# Reading a nanobody interface with a GSKIP domain protein

The target is a GSKIP domain-containing protein from Schizosaccharomyces: MSNQQYQIELENAYCEFRNGLKEMSKKEDYLKVVTNEQVEATLAWENGEWVWEEQQGEGEEVELKKRFPTCESALLTMSPSFQRWFHNQLASRLSSLAQ

The starting binder is a nanobody of 126 residues: DVQLVESGGGLVQAGGSLRLSCAASGFDSSTDYLYWGRQAPGKGREWVSGIMVEYGSKAYASSVKGRFTISRDNAKNTLYLQMNNLKPEDTALYYCVKIEYGSSGSSSFSGPIYYWGQGTQVTVSS

Predicted structure:
Amino acid sequence: MSNQQYQIELENAYCEFRNGLKEMSKKEDYLKVVTNEQVEATLAWENGEWVWEEQQGEGEEVELKKRFPTCESALLTMSPSFQRWFHNQLASRLSSLAQ
Amino acid sequence: DVQLVESGGGLVQAGGSLRLSCAASGFDSSTDYLYWGRQAPGKGREWVSGIMVEYGSKAYASSVKGRFTISRDNAKNTLYLQMNNLKPEDTALYYCVKIEYGSSGSSSFSGPIYYWGQGTQVTVSS
Repeated sequence: MSNQQYQIELENAYCEFRNGLKEMSKKEDYLKVVTNEQVEATLAWENGEWVWEEQQGEGEEVELKKRFPTCESALLTMSPSFQRWFHNQLASRLSSLAQ
Repeated sequence: DVQLVESGGGLVQAGGSLRLSCAASGFDSSTDYLYWGRQAPGKGREWVSGIMVEYGSKAYASSVKGRFTISRDNAKNTLYLQMNNLKPEDTALYYCVKIEYGSSGSSSFSGPIYYWGQGTQVTVSS
């Protein structure tokens, strides 16, 4: 996967999902997220998968690391508040379609 | 080949109940995002209720909360909408929607893909 395609995947995820989170920041090689449950984690695109990593306080230790097929599947699994937001976003798009 | 077929519509008196069904075929995904929508005469489409089965998550429009219940039978691949205490304002064509939100892992993002049923008419008389 080229560096441009990697950056496109990060940008798309940021644009689509940032409003479902307390914070979301696009970094060079990953997304930093804070959920409304106040979970701090990173999301990175690796070999066709999204890698969710939670930090154990300070330093470089990883508290939880999981892989997901899509960015939204990681967020939906790890954040109940994101689940509620996601429903509302899809509902809003459905309601905004003109006849 | 995704197909969604609604049934269970009809004419009912205000205060009555109906149960809508949506038989689904042509997909095999545990991450299905399934929704009921409706369209009343002369109005735009309105989202009614949604379910994400894998996450045990259900949502309802405020106008139907407490009166409508969404459910899914995975073995039959069928989505249901139980509608109680129906009002004339609930008169609409009801349709089910499958939303495929699968932009991740693609070289281009095109947004969610919508699959629509033909709809089933619900008419509530006073």

The site is largely helical. On the target, Leu76, Phe86, Leu90, Leu94 and Leu97 offer hydrophobic surface, with polar residues such as Asn12, Glu16, Glu72 and His87 alongside. The nanobody meets it with all three CDR loops and some framework. Numbering is sequential along each chain and follows no antibody scheme.

All structures here are computed, as is every verdict on whether a swap helps, hurts or preserves binding; nothing is measured. Each round modifies the reference, the best design so far, and is compared with it.

## Round 1: Position 101

With leucine in place of the binder's Tyr101, in CDR3, predicted binding is stronger. The tyrosine lies against the target's Phe17, Glu72, Phe86 and Leu90, whereas leucine touches only Phe86. The pose shifts, however: binder Tyr33 reaches target Leu90, and binder Phe109 gains target Trp85 and a backbone hydrogen bond to Glu16. The smaller side chain may let its neighbours settle better. This design becomes the reference.

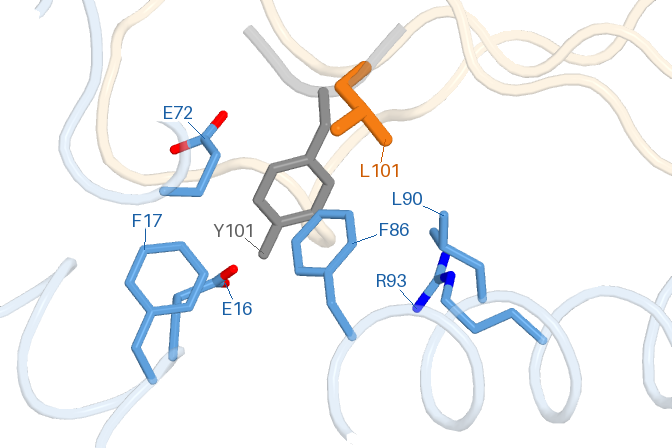
Leucine in place of Tyr101 near target Phe17, Glu72, Phe86 and Leu90, with the old side chain gray, the new one orange and target residues blue. Each close-up shows one of several predicted models, with close polar atoms joined by dashes; the text follows the consensus of the predictions, so the two can differ.

## Round 2: Position 58

Threonine in place of Lys58, in CDR2, leaves predicted binding about the same. Either side chain only grazes the target's His87, so the lysine's charge seems to contribute little. The reference stands.

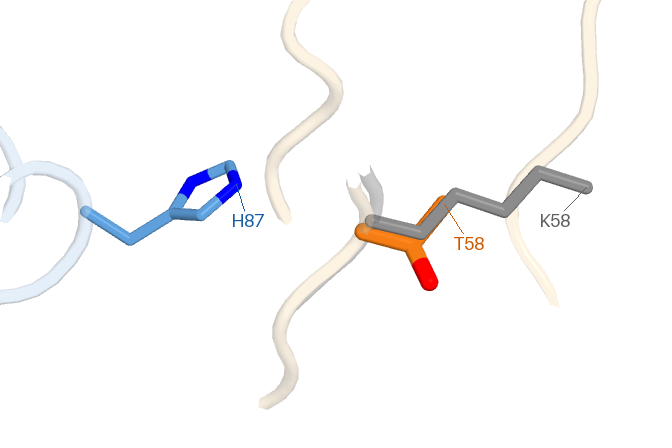
Threonine in place of Lys58, beside target His87.

## Round 3: Position 55

Predicted binding is weaker with valine in place of Tyr55, in CDR2. The tyrosine rests on the target's Ser73 and Leu76. The variant yields no reliable pose, so its contacts cannot explain the result, and the swap is dropped.

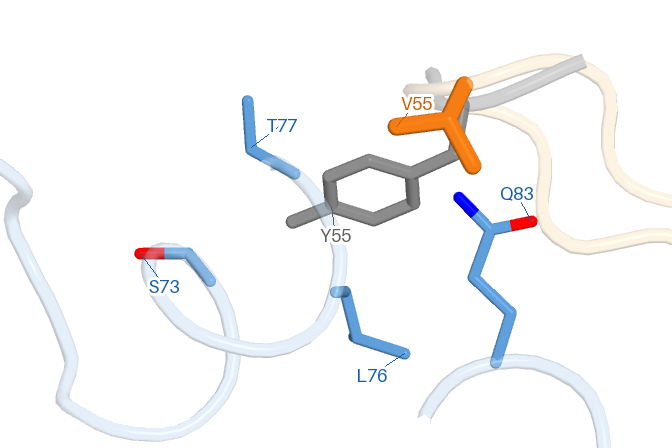
Valine in place of Tyr55, overlaid on the reference pose near target Ser73, Leu76, Thr77 and Gln83.

## Round 4: Position 112

Leucine in place of Pro112, in CDR3, makes predicted binding much stronger. Proline touches the target's Arg93; leucine keeps that contact and extends to Leu90. Binder Tyr35 also gains hydrogen bonds to the side chain and backbone of target His87 and packs against Ala91, although binder Phe109 loses a backbone bond to target Arg93. Better cover of the hydrophobic helix face is a likely cause, perhaps helped by a freer loop backbone. This is the new reference.

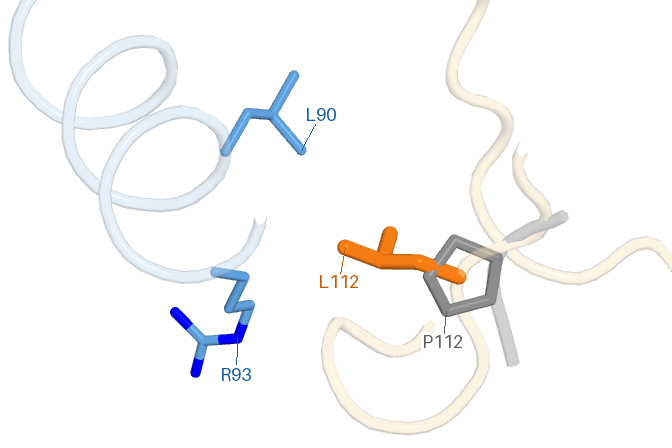
Leucine in place of Pro112, with target Leu90 and Arg93.

## Round 5: Position 109

Tryptophan in place of Phe109, in CDR3, gives weaker predicted binding. Both rings sit among the target's Phe17, Trp85, Phe86, Gln89, Leu90 and Arg93, and tryptophan even adds a hydrogen bond to the backbone of Glu16. But binder Ser107 and Ser108 lose their bonds to target Asn12 and Glu16, respectively. The larger ring appears to fit at the expense of the adjoining loop, so phenylalanine stays.

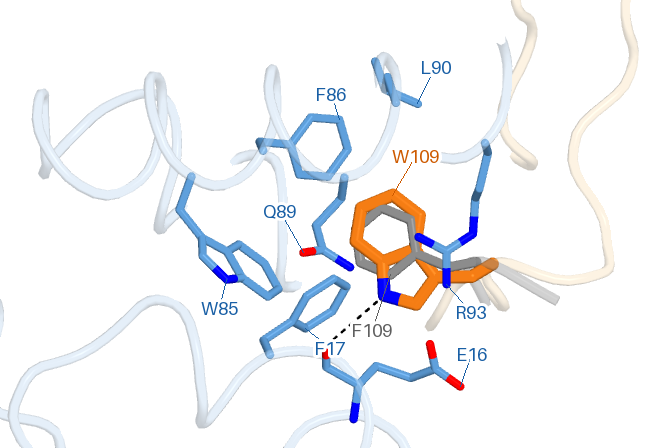
Tryptophan in place of Phe109, among target Glu16, Phe17, Trp85, Phe86 and Arg93.

## Round 6: Position 55

Valine in place of Tyr55, now on the reference carrying Leu112, leaves predicted binding essentially unchanged. Tyrosine here contacts the target's Leu76 and Thr77, while valine contacts Gln83. The swap is not kept, but the contrast with round 3 suggests that its cost depends on the rest of the interface.

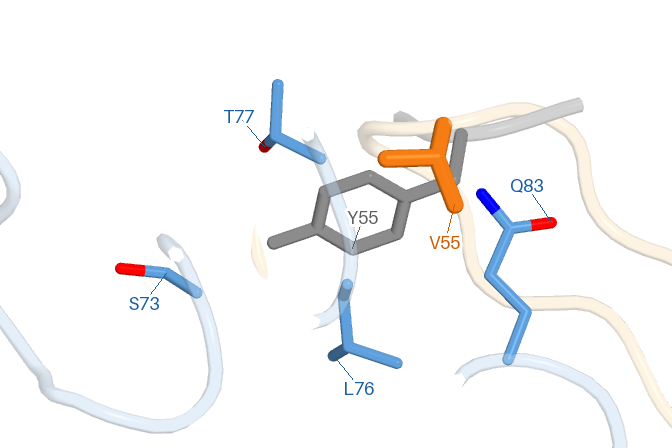
Valine in place of Tyr55, with target Leu76, Thr77 and Gln83.

## Round 7: Positions 35, 108 and 109

This round puts phenylalanine in place of Tyr35, arginine in place of Ser108 and tyrosine in place of Phe109. Predicted binding is much weaker. Without a hydroxyl, binder residue 35 loses its hydrogen bonds to target His87. Arg108 lacks the serine's bond to target Glu16, and Tyr109 keeps only target Leu90 and Arg93 as the pose shifts. The blame cannot be divided among the swaps, and none is kept.

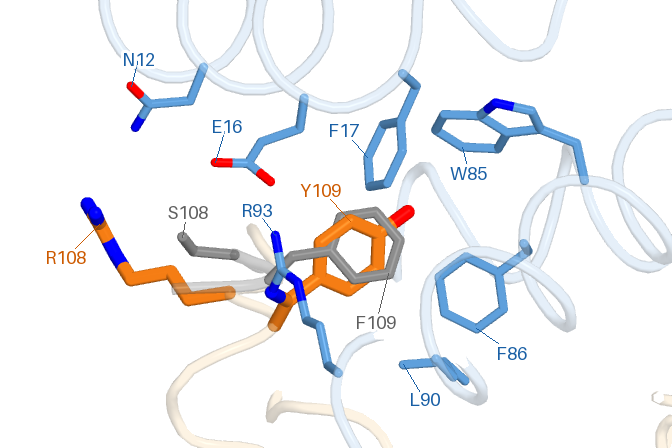
Tyrosine in place of Phe109 and arginine in place of Ser108, near target Asn12, Glu16, Leu90 and Arg93.

## Round 8: Positions 31, 52 and 55

With asparagine in place of Thr31, isoleucine in place of Met52 and valine in place of Tyr55, predicted binding is stronger. Binder residue 31, in CDR1, has no lasting target contact in either form. In CDR2, Ile52 retains the target's Leu76, Phe86 and His87 but gives up Gln83, which Val55 now touches along with Leu76 and Thr77. Binder Glu54 gains a hydrogen bond to target Ser73, and binder Phe109 regains its backbone bond to target Arg93.

The compact, branched side chains may seat CDR2 more snugly, though no single swap can take the credit. All three enter the reference.

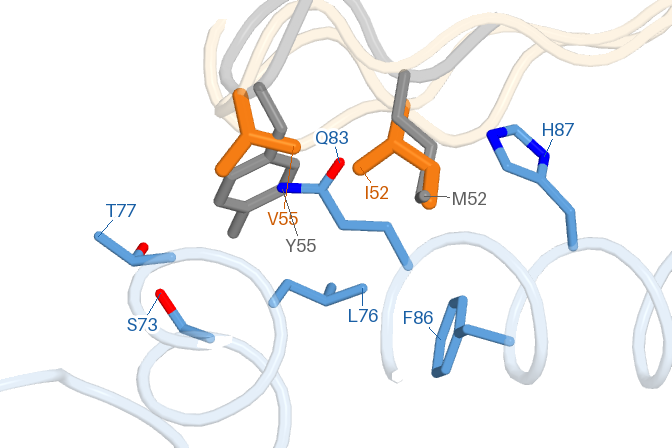
Isoleucine in place of Met52 and valine in place of Tyr55, with target Leu76, Thr77, Gln83, Phe86 and His87.

## Round 9: Position 52

Predicted binding becomes much weaker with tryptophan in place of Ile52. The ring abandons the target's Leu76, Phe86 and His87 for Ser73, and binder Tyr35 loses target His87 and Ala91. New hydrogen bonds from binder Ser106 and Ser107 to target Glu9 do not compensate. Tryptophan is probably too bulky for this space, and isoleucine stays.

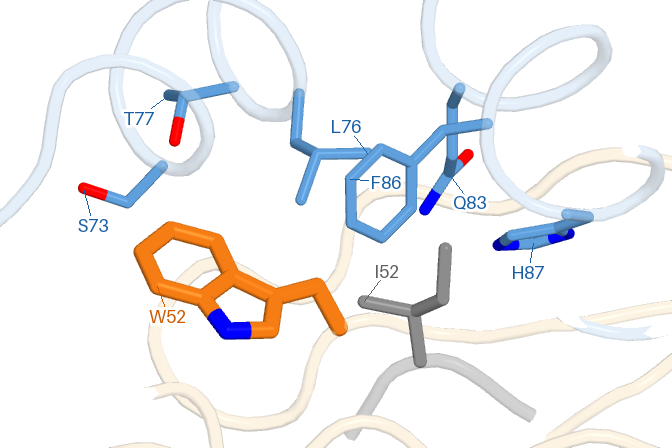
Tryptophan in place of Ile52, near target Ser73, Leu76, Phe86 and His87.

## Round 10: Position 109

Valine in place of Phe109 leaves predicted binding much weaker. Of the ring's partners on the target, only Arg93 remains, and the backbone bonds to Glu16 and Arg93 vanish. Binder Tyr35 also loses its bonds to target His87, which binder Tyr33 engages instead. Valine is hydrophobic but presumably too short to span the pocket. The swap is discarded.

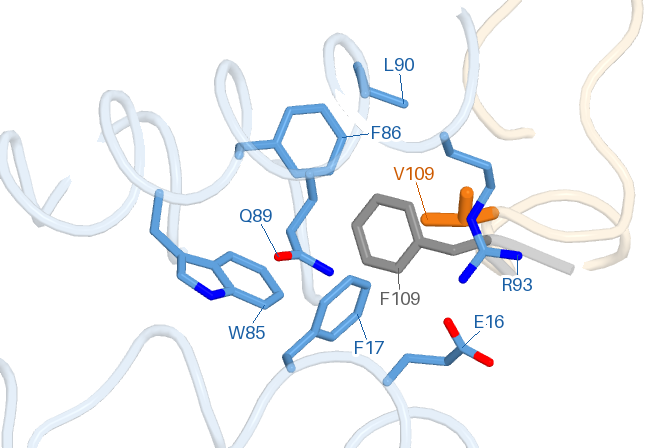
Valine in place of Phe109, with target Phe17, Trp85, Phe86 and Arg93.

## Round 11: Positions 50, 106 and 109

Lysine in place of Gly50, threonine in place of Ser106 and asparagine in place of Phe109 together give much weaker predicted binding. In the reference, Gly50 brushes target His87, Ser106 touches target Asn12, and Phe109 fills its largely hydrophobic pocket. No dependable pose emerges for the variant. Losing the ring is a plausible cause, but a long lysine where glycine has no side chain could also interfere. The reference is unchanged.

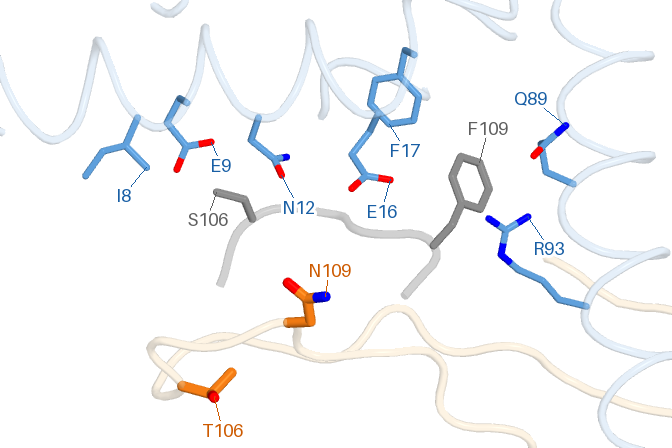
Asparagine in place of Phe109 and threonine in place of Ser106, overlaid on the reference pose near target Asn12, Glu16, Phe17 and Arg93.

## Round 12: Position 51

Leucine in place of Ile51, in CDR2, makes little difference to predicted binding. Both make only glancing contact with the target's His87, so the change in branching has little interface to affect. The reference keeps isoleucine.

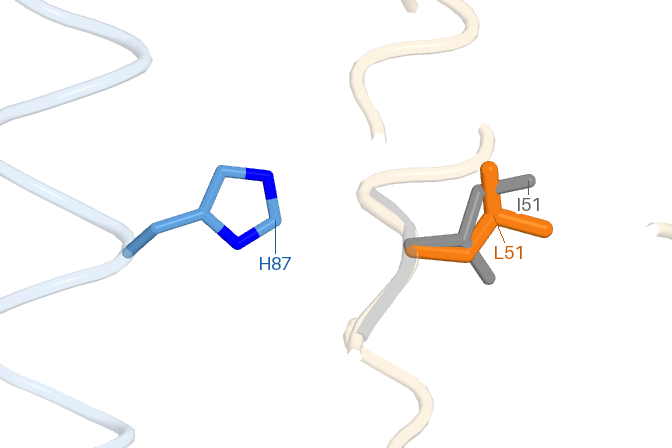
Leucine in place of Ile51, beside target His87.

## Round 13: Position 109

With arginine in place of Phe109, predicted binding is much weaker. Arginine touches the target's Glu16 and forms a salt bridge with Glu72, but surrenders all the ring's packing, including Phe17, Trp85 and Phe86. Binder Tyr35 again loses its bonds to target His87. A charge pair, which must compete with water, seems a poor trade for a filled hydrophobic pocket. The swap is dropped.

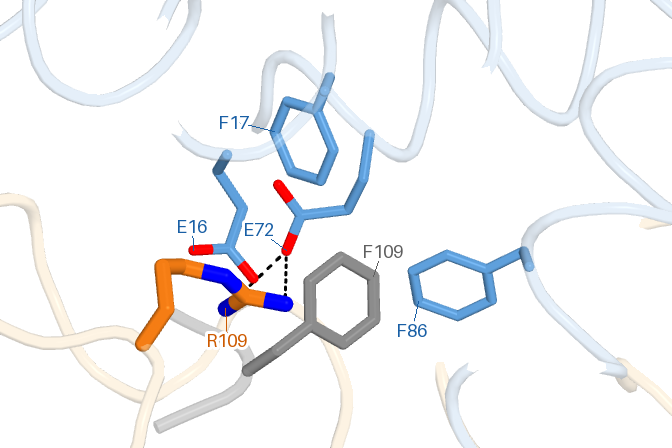
Arginine in place of Phe109, with the reference binder overlaid on the new pose near target Glu16, Phe17, Glu72 and Phe86.

## Round 14: Position 52

Predicted binding holds about steady with leucine in place of Ile52. Leucine meets the same target residues: Leu76, Phe86 and His87. Set beside round 9, this suggests that size matters more here than exact branching. The reference remains as it is.

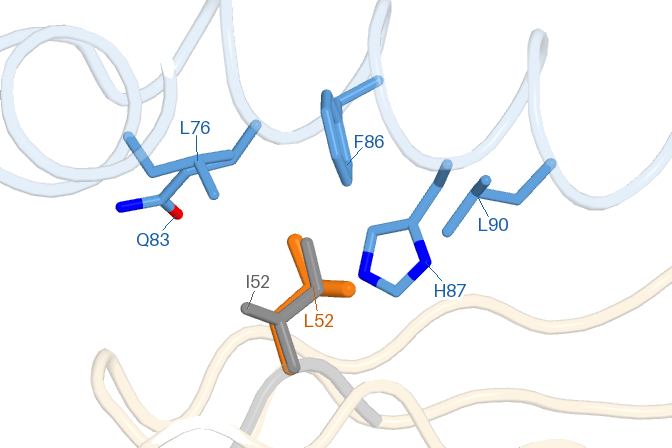
Leucine in place of Ile52, with target Leu76, Phe86 and His87.

## Round 15: Positions 50, 57 and 109

Here the binder takes alanine in place of Gly50, aspartate in place of Ser57 and aspartate in place of Phe109. Predicted binding is much weaker. In the reference, Gly50 skims target His87 and Ser57 hydrogen-bonds to target Gln83 and His87; the variant cannot be placed with confidence. Aspartate at 109 would bring negative charge to a hydrophobic pocket beside target Glu16, which is likely costly, but the other swaps may contribute. None is carried forward.

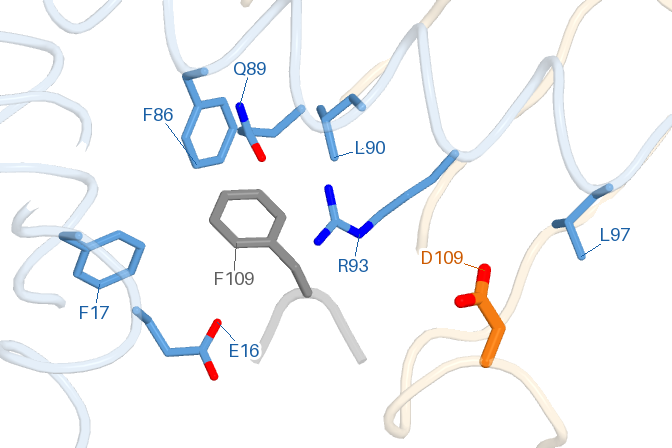
Aspartate in place of Phe109, overlaid on the reference pose near target Glu16, Phe17, Phe86 and Arg93.

## Round 16: Position 33

Aspartate in place of Tyr33, in CDR1, results in much weaker predicted binding. The tyrosine ring lies against the target's Phe86 and Leu90, which the short carboxylate scarcely reaches. Binder Tyr35 also loses target His87 and Ala91. This nonpolar patch probably needs a large, uncharged partner, and tyrosine stays.

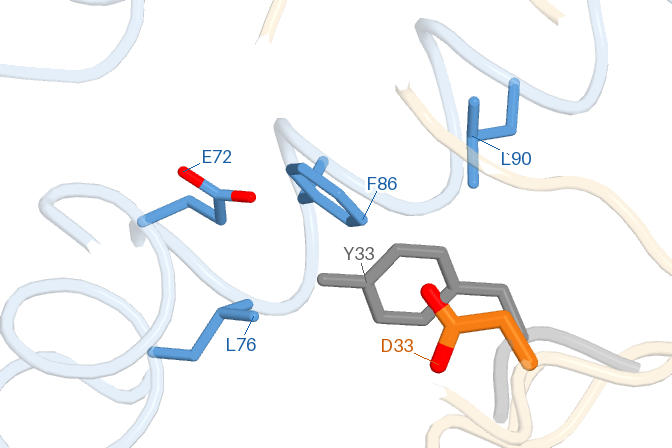
Aspartate in place of Tyr33, near target Phe86 and Leu90.

## Round 17: Positions 33, 52 and 108

Predicted binding is much weaker with isoleucine in place of Tyr33, tyrosine in place of Ile52 and valine in place of Ser108. Ile33 keeps target Phe86 but loses Leu90, and Tyr52 keeps only target Leu76. Val108 finds new packing on the target's Phe17, Glu72 and Phe86, yet binder Tyr35 slips off target Ala91 and Leu94, and binder Trp47 loses its backbone bond to target Ser95. The result fits rounds 9 and 16 without isolating a cause, and the swaps are set aside.

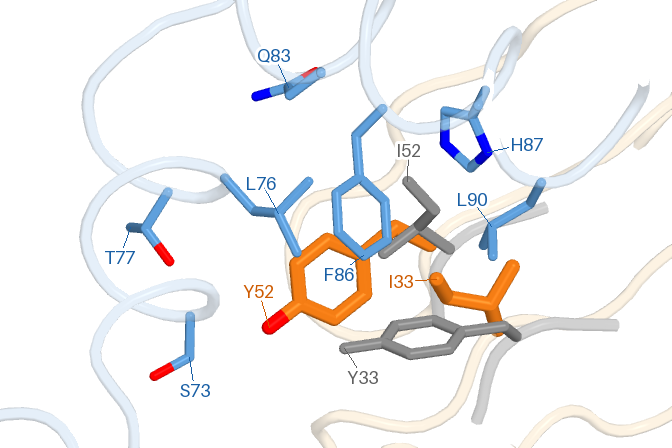
Tyrosine in place of Ile52 and isoleucine in place of Tyr33, with target Leu76, Phe86, His87 and Leu90.

## Round 18: Position 109

Tyrosine in place of Phe109, this time alone, makes predicted binding much weaker. The ring still touches the target's Phe17 and Phe86 but loses Trp85, Gln89, Leu90 and Arg93, along with the backbone hydrogen bonds. Binder Tyr35 lets go of target His87. The only chemical addition is a hydroxyl, so the pocket may lack room or a bonding partner for it. Phenylalanine is retained.

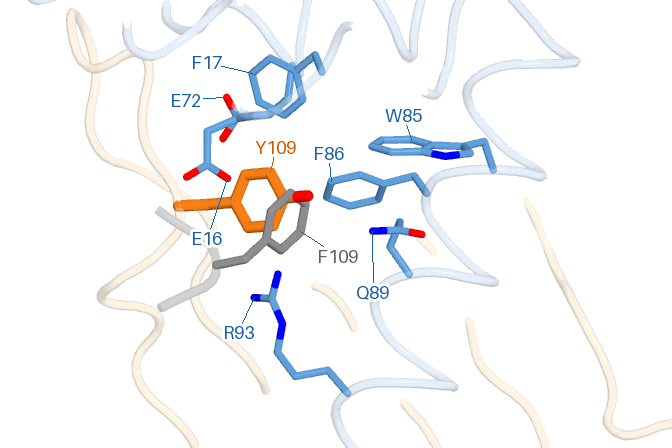
Tyrosine in place of Phe109, with the reference binder overlaid on the new pose near target Phe17, Trp85, Phe86 and Arg93.

## Round 19: Position 114

With threonine in place of Tyr114, in CDR3, predicted binding is much weaker. Tyrosine covers the target's Leu94 and Leu97, while threonine makes no stable contact. Binder Tyr33 moves from target Phe86 to His87, and binder Tyr35 loses its bonds there. The same rearrangement follows several swaps at 109, so it may signal a generally unseated binder. The swap is not kept.

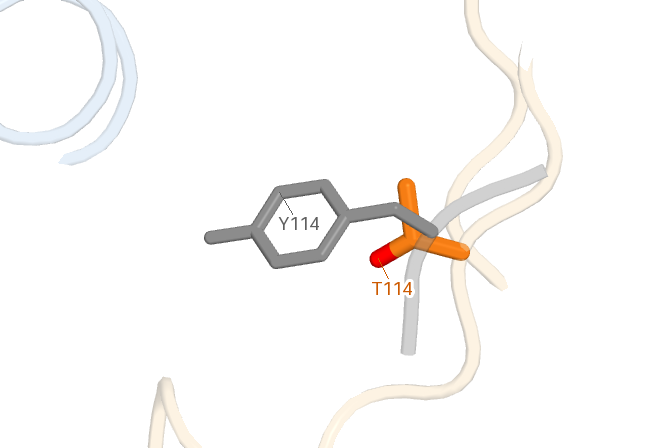
Threonine in place of Tyr114, with the reference binder overlaid on the new pose and no target residue close enough to draw.

## The final design and what the target wants

The best design is the reference from round 8: DVQLVESGGGLVQAGGSLRLSCAASGFDSSNDYLYWGRQAPGKGREWVSGIIVEVGSKAYASSVKGRFTISRDNAKNTLYLQMNNLKPEDTALYYCVKIELGSSGSSSFSGLIYYWGQGTQVTVSS

It carries Asn31, Ile52, Val55, Leu101 and Leu112. Its interface is modelled with confidence, and its predicted binding is much stronger than that of the start.

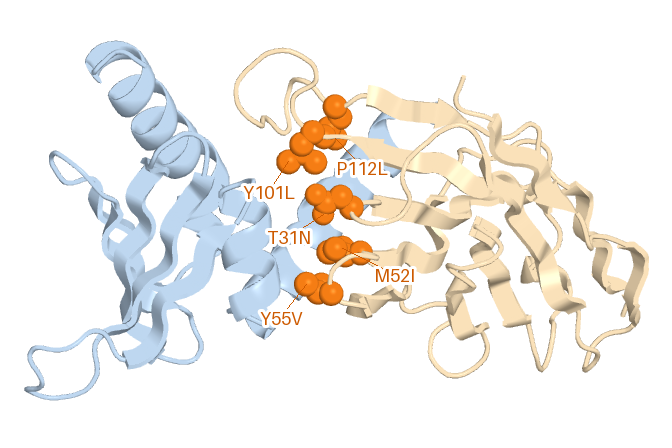
The final complex, with the target pale blue, the binder pale orange and side chains that differ from the start as orange spheres.

The predictions favor continuous hydrophobic cover of the target's helical face. Binder Phe109 belongs among the target's Phe17, Trp85, Phe86 and Leu90, where larger, smaller, hydroxylated and charged replacements all fare worse. Binder Tyr33 covers target Phe86 and Leu90, and binder Tyr114 covers target Leu94 and Leu97 alongside framework Trp116. Leucine is favored over proline at binder position 112 and over tyrosine at 101.

In CDR2, the predictions favor a medium-sized aliphatic residue at 52, against target Leu76 and Phe86. Valine at 55 depends on its context, while 51 and 58 tolerate the swaps tried. Hydrogen bonds from binder Tyr35 and Ser57 to target His87, and from binder Ser108 to target Glu16, accompany the best design, though these residues are never changed alone.

What the predictions disfavor is a bulky ring at binder position 52, a short polar side chain at 33 or 114, and any of the tested departures from Phe109, even those that add a hydrogen bond or a salt bridge.